# Designing a minibinder against a Myxococcia acyl-CoA thioesterase

An exposed β-strand poses a particular chemical problem. Its backbone offers hydrogen bonds to almost any strand that lies alongside, so a specific partner must also suit the surrounding side chains. On this acyl-CoA thioesterase from Myxococcia, those formed a patchwork of charged, polar and hydrophobic groups. The structures and binding effects described here come from computation, and none was measured.

Target sequence: MSPVLPDRSLFKVKVDMEVRWGDMDALGHVNNARYLTFFETARIAYFGSLGPDKRISVEGATPVLARVTCDYLRPVEYPATLQVGVRVTRVGSTSFEFEHLVLDKATGEPCAFGTAVLVAFDLRTRAKAPLPESIRARIREVDGL

Starting 66-residue binder: GVPNLGVELYAVRLEIVRNFGKDGKSDTYRVTVILRATGEALASWVKDTYADATRRLDEAARALQQ

Computed backbone of the complex, before any changes:
Amino acid sequence: MSPVLPDRSLFKVKVDMEVRWGDMDALGHVNNARYLTFFETARIAYFGSLGPDKRISVEGATPVLARVTCDYLRPVEYPATLQVGVRVTRVGSTSFEFEHLVLDKATGEPCAFGTAVLVAFDLRTRAKAPLPESIRARIREVDGL
Amino acid sequence: GVPNLGVELYAVRLEIVRNFGKDGKSDTYRVTVILRATGEALASWVKDTYADATRRLDEAARALQQ
């Protein structure tokens, strides 16, 4: 059984990101940690109709990152433009999961793939909370879940 | 492009799990070499810090680029 990357057409939210010279590590490739930041930027864009404050904010309940994976498929060197697709694949009562697909925009080659599990937390109680309706509504709108 | 046989057969995965269930305990970091065709884990390491995990990740990635 082949591990198959999801079809790129499934990613309805895509963000173009320019690789900067400062993203390079000493080996001349985009630092591995930068991919996690690329993922985060794309997740923020997923909720891009954030209104004027541009935050995924619900008083008393905030999604926090519980688990993230990144599969490093192909090194990236400056200069490059990456297209980062993001989609939700699962939604639960207190959690939801993203997939992120990083493509070299010029060639279409996959560079990285990753997942993230986010859990809604009430910051005062430090306990899981139900997903805010604003988050549920956006996931339903974009990914039909 | 056409993938290089050794590099395109495998991938290195970084996994970070946050520990929220207790006194804000440190995260768990796992680095795994996987076979792309099957998803099978061929080697795996658990590290206590992000720095150690990224060092292992770099070592594994370099070993695959022979």

The binder's first strand paired with the target backbone from Ala66 to Tyr72, while its helix lay against the target's Asn32 and Ala33. Each candidate carried several replacements in the binder and was compared with the reference, the best design so far.

## Candidate 1

The replacements were leucine 14 to tyrosine, phenylalanine 20 to alanine, arginine 36 to glutamate and arginine 62 to leucine. On the target, strand residue Leu14 had paired with Cys70, loop residues Phe20 and Arg36 had touched Val64/Ala66 and Leu73 respectively, and helical Arg62 had met Leu27.

Predicted binding was much weaker. The binder shifted, and although Tyr14 reached the target's Tyr72, Ala20 lost its hydrophobic contacts and Glu36 sat near the target's Asp71. Lost packing and charge repulsion probably both contributed.

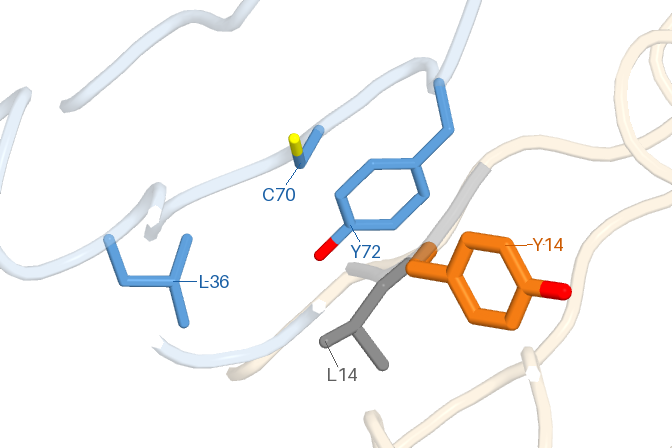
Leucine 14 to tyrosine beside target Leu36, Cys70 and Tyr72, with the old side chain gray, the new one orange and target residues blue. The close-ups each come from a single predicted structure, whose polar contacts are dashed; the discussion ignores those that don't recur across predictions.

## Candidate 2

This candidate changed arginine 36 to histidine and leucine 57 to glutamine. Arg36 had hydrogen-bonded to the backbone of the target's Leu73, and helical Leu57 had rested against its Asn32 and Tyr72.

A large predicted loss followed. His36 lay against the target's Val4 and Leu5, and Gln57 bonded to the backbone of its Cys70. These contacts apparently could not repay the loss of arginine's reach or leucine's hydrophobic surface.

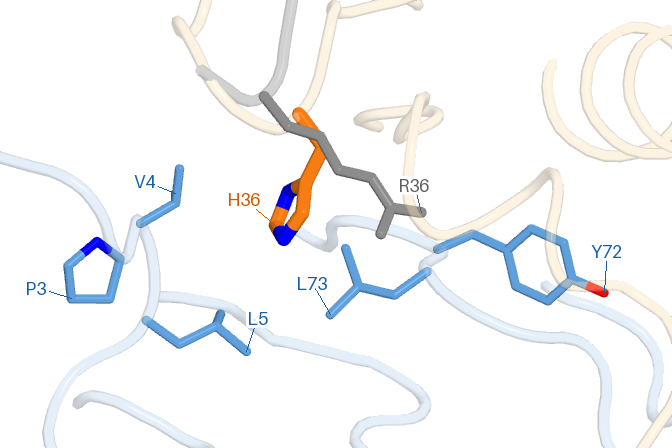
Arginine 36 to histidine, with target Pro3, Val4, Leu5, Tyr72 and Leu73.

## Candidate 3

Next came threonine 54 to glutamate in the helix and glutamine 65 to arginine near the C-terminus. Thr54 had made no lasting target contact, and Gln65 had only grazed the target's Pro75.

Predicted binding was stronger, and this became the reference. Glu54 brushed the target's Asn31 and Asn32, while Arg65 found no regular partner. Such sparse contacts did not explain the gain.

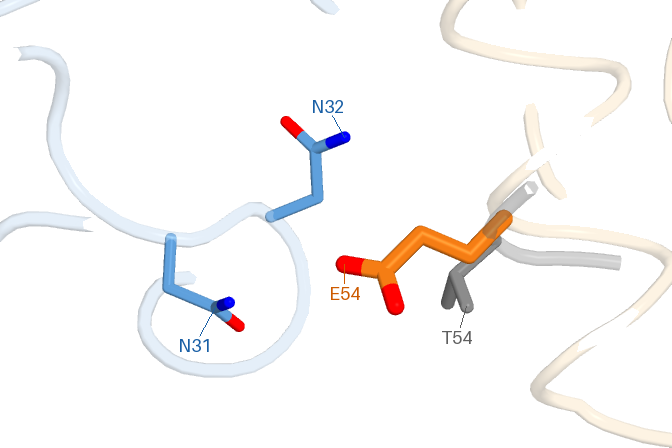
Threonine 54 to glutamate, with target Asn31 and Asn32.

## Candidate 4

The replacements were leucine 14 to lysine and glutamate 54 to glutamine. Leu14 had paired with the target's Cys70, and Glu54 had lain at the edge of its Asn31 and Asn32.

The pair brought a large predicted loss. Lys14 kept the backbone bond and touched the target's Tyr72, but the binder's Tyr50 lost its bond to the target's Ala33. Placing a charge in a largely nonpolar environment was a plausible cost.

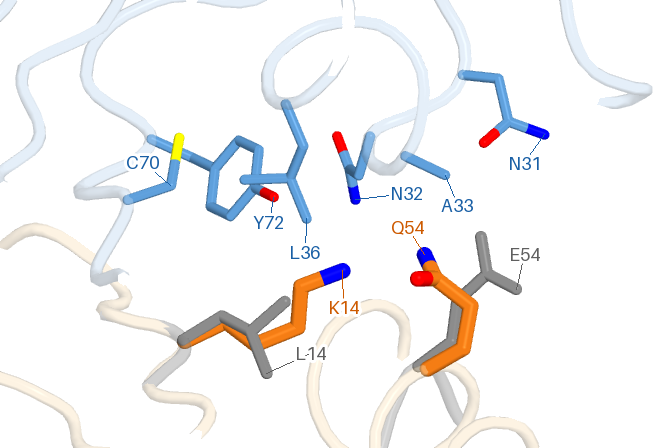
Leucine 14 to lysine and glutamate 54 to glutamine, with target Asn31, Asn32, Ala33, Leu36, Cys70 and Tyr72.

## Candidate 5

Here the changes were valine 33 to alanine in the second strand and glutamate 59 to alanine in the helix. Neither old residue had consistently touched the target.

The result was a predicted gain, and both were carried forward. Neither alanine made contact, but the binder settled differently. Its Leu14 now packed against the target's Tyr72 and its Phe20 against Phe121, while its Arg36 left the target's Leu73. The benefit was probably indirect, perhaps through altered packing within the binder.

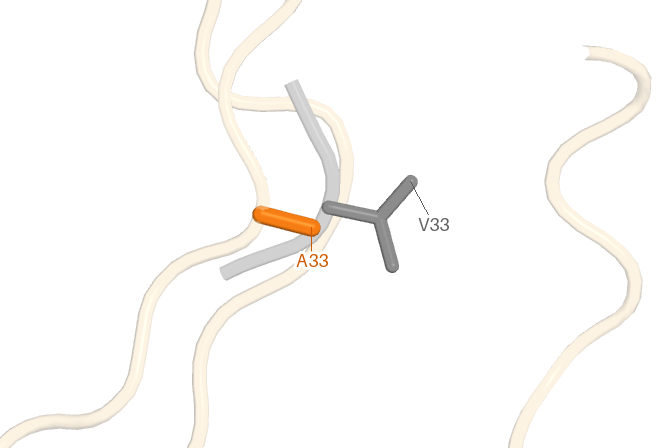
Valine 33 to alanine, with the old binder superimposed on the new pose and no target residue near enough to draw.

## Candidate 6

This candidate changed aspartate 58 to asparagine and arginine 65 to glutamine. In the new reference, helical Asp58 had hydrogen-bonded to the target's Asn31 and Asn32 while lying near its Asp25. Arg65 had bonded to the target's His29 and Asn32.

Predicted binding was essentially unchanged, and the reference stayed. Both amides still bonded to the target's Asn32. Relief of the repulsion from Asp25 may have offset the hydrogen bonds given up.

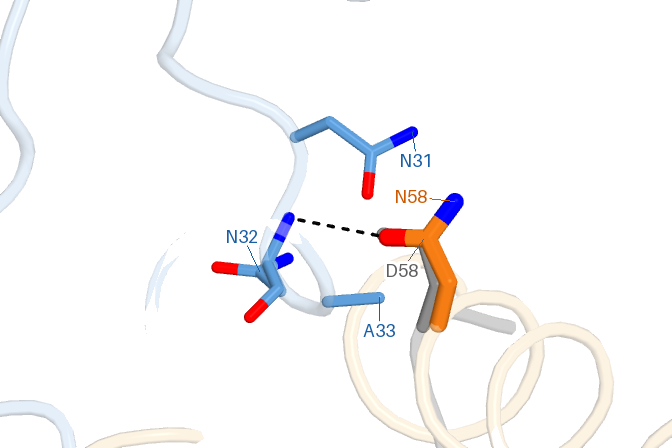
Aspartate 58 to asparagine, with target Asn31, Asn32 and Ala33.

## Candidate 7

The replacements were asparagine 4 to aspartate, tyrosine 29 to tryptophan, alanine 51 to glutamate and alanine 60 to threonine. Spread over the opening loop, second strand and helix, none of the old residues had held a target contact.

Predicted binding strengthened, and all were retained in the new reference. Trp29 lightly touched the target's Leu65, whose backbone gained a hydrogen bond from the binder's Arg18. This end of the paired strands may have fitted better, though no single replacement could be credited.

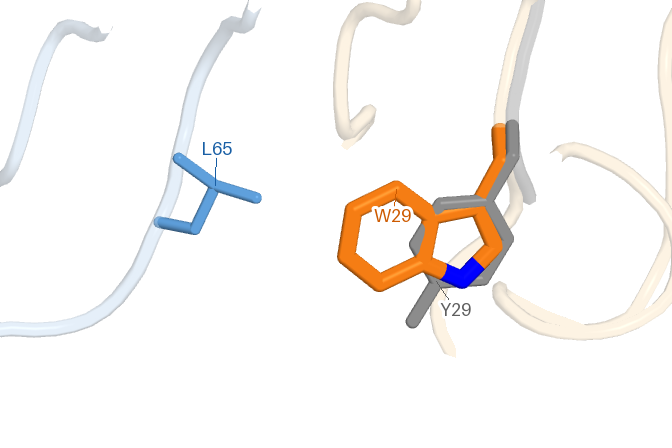
Tyrosine 29 to tryptophan, with target Leu65.

## Candidate 8

Next were valine 17 to alanine and threonine 60 to alanine. Val17, in the pairing strand, had leaned on the target's Arg67, while Thr60 had no partner.

There was no appreciable predicted change, so neither was kept. Ala17 still touched Arg67, although the binder's Ile16 no longer packed against the target's Val68. Neither valine's bulk nor threonine's hydroxyl appeared essential.

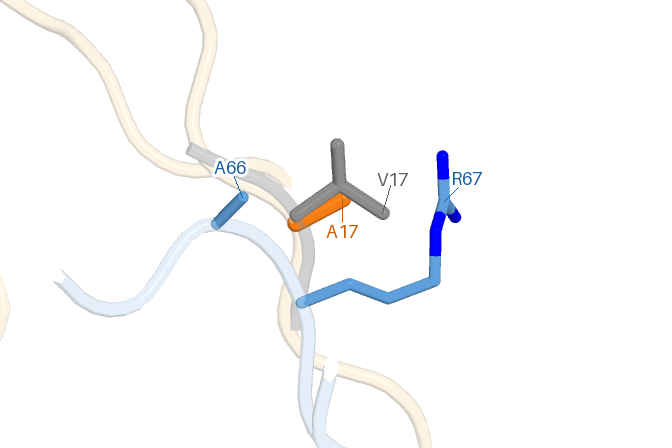
Valine 17 to alanine, with target Ala66 and Arg67.

## Candidate 9

This candidate changed leucine 9 to alanine, arginine 36 to glutamine, aspartate 58 to threonine and arginine 65 to glutamate. On the target, loop residue Leu9 had covered Tyr72, and Arg36 had reached Met1, Pro3 and Asp71. Asp58 had bonded to Asn31 and Asn32, and Arg65 had met His29 and Asn32.

Predicted binding was far weaker. Ala9 lost contact, Gln36 and Thr58 only skimmed the surface, and Glu65 approached the target's Asp25. Shortened side chains and a repulsive charge were both likely costs.

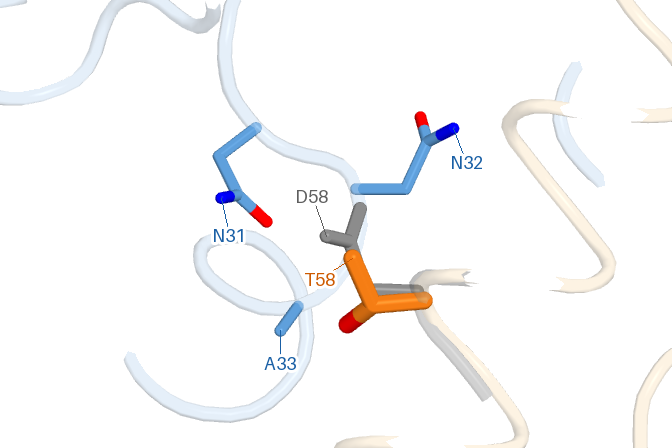
Aspartate 58 to threonine, with target Asn31, Asn32 and Ala33.

## Candidate 10

The replacements were tyrosine 10 to phenylalanine, valine 12 to isoleucine, isoleucine 16 to lysine and leucine 57 to tyrosine. Tyr10 had packed against the target's Tyr72 and Leu73, and Val12 had grazed its Cys70 and Asp71. Ile16 had paired and packed with the target's Val68, and Leu57 had touched its Ala33.

The predicted loss was large, and no reliable binding pose emerged. Lysine facing hydrophobic Val68 and crowding by Tyr57 were possible causes, but there were no dependable contacts to inspect.

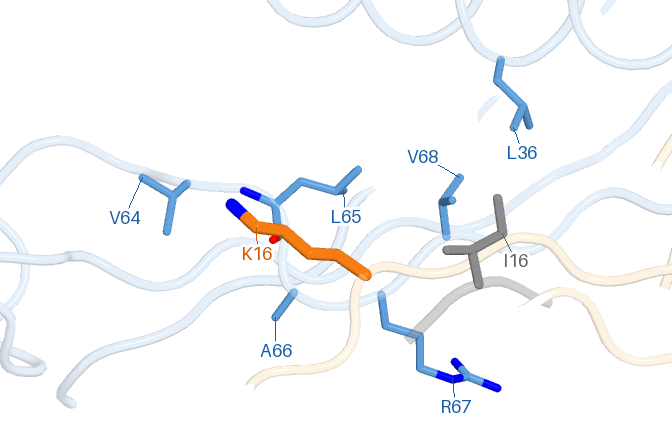
Isoleucine 16 to lysine, overlaid on the reference pose, with target Leu36 and Val64 through Val68.

## Candidate 11

Neighbors in the second strand changed together, alanine 33 to valine and isoleucine 34 to tyrosine. Neither had been in regular contact with the target.

Predicted binding fell sharply. Tyr34 hydrogen-bonded to the target's Asp71, but the binder shifted and its Leu9 and Leu14 came away from the target's Tyr72. Some contacts seen before candidate 5 returned, suggesting that residue 33 influenced the binder's seating, although Tyr34 could also have moved it.

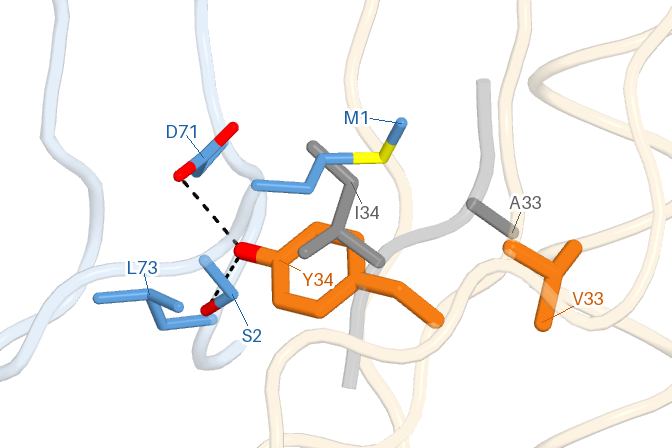
Isoleucine 34 to tyrosine and alanine 33 to valine, with the old binder superimposed on the new pose beside target Met1, Ser2, Asp71 and Leu73.

## Candidate 12

This candidate changed arginine 18 to phenylalanine and alanine 59 to glutamate. Strand residue Arg18 had paired with the target's Ala66 and bonded to the backbone of its Leu65. Ala59 had made no contact.

Predicted binding was weaker. Phe18 kept the strand pairing and packed against the target's Val64 and Ala66, but the binder's Phe20 left those residues. The new ring seemed to displace existing packing while sacrificing arginine's hydrogen bond.

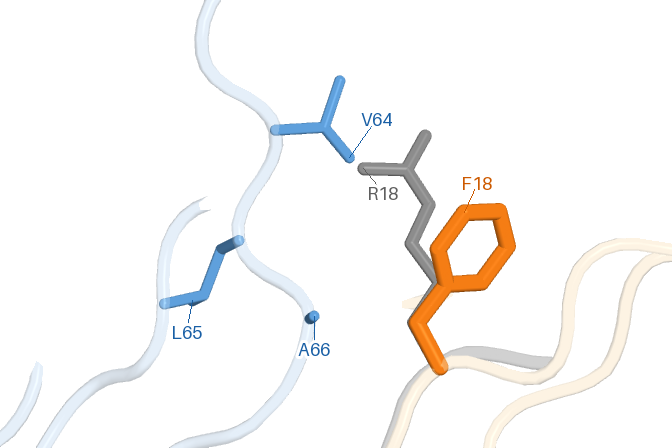
Arginine 18 to phenylalanine, with target Val64, Leu65 and Ala66.

## Candidate 13

The replacements were tyrosine 10 to tryptophan, leucine 14 to valine, tyrosine 50 to lysine and aspartate 58 to glutamate. On the target, Tyr10 and Leu14 had both touched Tyr72, helical Tyr50 had covered Leu65, and Asp58 had bonded to Asn31 and Asn32.

Together they gave a large predicted loss. Trp10 extended to the target's Arg74 and Pro75, and Val14 kept leucine's contacts. However, Lys50 left Leu65 and Glu58 lost the hydrogen bonds, perhaps because its carboxylate reached too far.

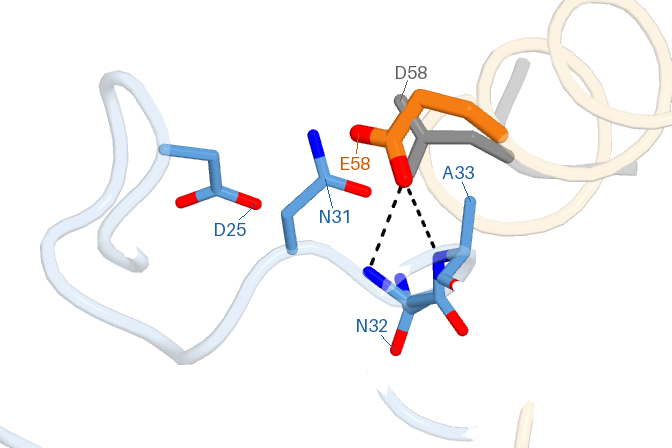
Aspartate 58 to glutamate, with target Asp25, Asn31, Asn32 and Ala33.

## Candidate 14

Next came alanine 61 to arginine and arginine 65 to valine. Helical Ala61 had sat against the target's Asn32, and Arg65 had bonded to that residue and touched its His29.

Predicted binding was much weaker. Arg61 formed a salt bridge with the target's Asp25 and bonded to Asn32, but Val65 made no contact and the binder's Asp58 lost hydrogen bonds to Asn31 and Asn32. The larger side chain may have disrupted an established polar network.

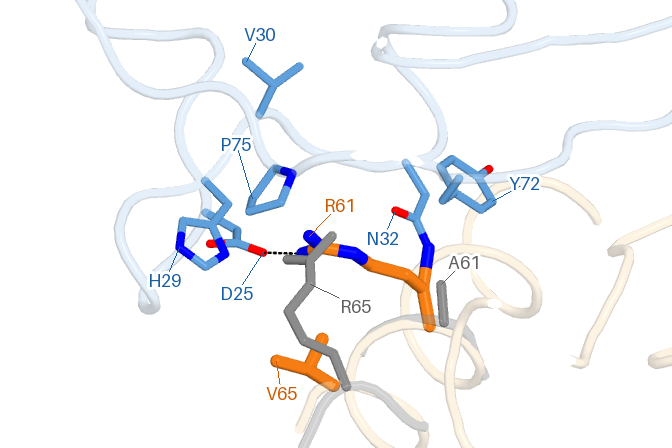
Alanine 61 to arginine and arginine 65 to valine, with target Asp25, His29, Val30, Asn32, Tyr72 and Pro75.

## Candidate 15

This candidate changed phenylalanine 20 to isoleucine, arginine 36 to leucine, leucine 57 to aspartate and arginine 65 to histidine. On the target, Phe20 had touched Val64, Ala66 and Phe121, and Arg36 had reached Met1, Pro3 and Asp71. Leu57 had met Ala33, and Arg65 had met His29 and Asn32.

A large predicted loss resulted. Leu36 preserved the packing without the hydrogen bond, and the other new residues had no lasting contacts. The binder's Asp58 also released the target's Asn32, so both ends of the interface had probably loosened.

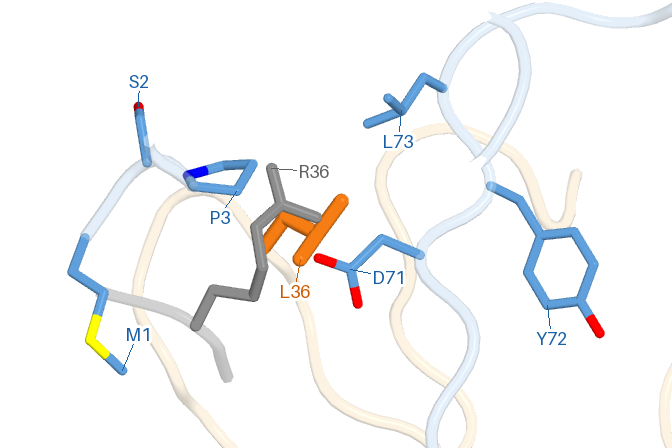
Arginine 36 to leucine, with target Met1, Ser2, Pro3, Asp71, Tyr72 and Leu73.

## Candidate 16

The replacements were leucine 14 to glutamate and tyrosine 50 to arginine. Leu14 had paired with the target's Cys70 and packed against its Tyr72, while Tyr50 had covered its Leu65.

Predicted binding was far weaker, and the binder could not be placed with confidence. Both replacements put charges where hydrophobic packing had been, which probably made those surfaces costly to bury.

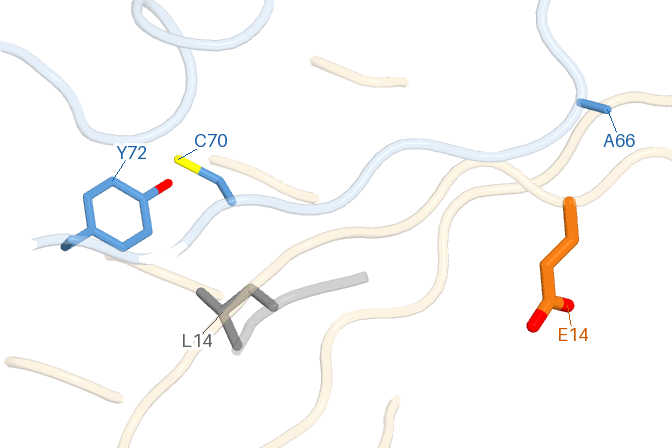
Leucine 14 to glutamate, overlaid on the reference pose, with target Ala66, Cys70 and Tyr72.

## What the target asked of a binder

Candidate 7 was the best design, with a confidently modelled interface and far stronger predicted binding than the start. It carried Asp4, Trp29, Ala33, Glu51, Glu54, Ala59, Thr60 and Arg65.

Final sequence: GVPDLGVELYAVRLEIVRNFGKDGKSDTWRVTAILRATGEALASWVKDTYEDAERRLDATARALRQ

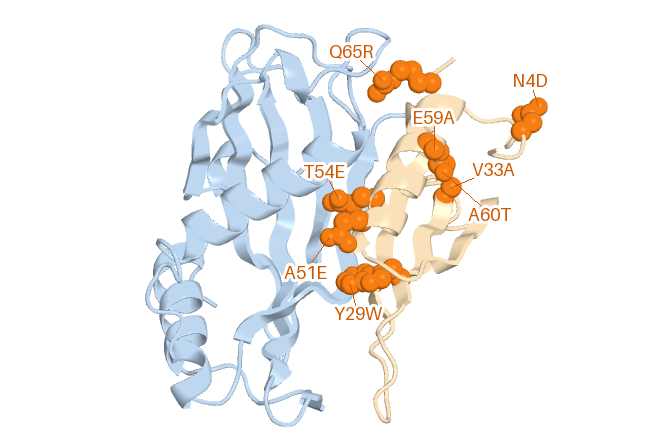
The final complex, with the target pale blue, the binder pale orange and side chains that differ from the start as orange spheres.

The predictions favored a strand paired through binder residues 14, 16 and 18 with the target's Cys70, Val68 and Ala66. Along it, the binder's Arg13 and Glu15 formed salt bridges with the target's Asp71 and Arg67, although neither binder residue was varied. Hydrophobic side chains flanked the pairing: Leu9, Tyr10 and Leu14 on the target's Tyr72, Ile16 on its Val68, Phe20 on its Val64, Ala66 and Phe121, Tyr50 on its Leu65, and Leu57 on its Ala33.

Around the target's Asn32, the predictions favored aspartate or asparagine at binder position 58, a small residue at 61, and arginine or glutamine at 65. Arginines at 18 and 36 reached the target backbone, and Arg62 paired with the target's Asp25. The gains came from positions that had barely touched the target, if at all, and so may have worked by adjusting the binder's fit.

The predictions disfavored charges at binder positions 14, 16, 50 and 57, smaller side chains at 20, acidic residues near the target's Asp71 or at binder position 65, and added bulk that displaced existing contacts. Because replacements always came in groups, these preferences remained inferences about individual positions.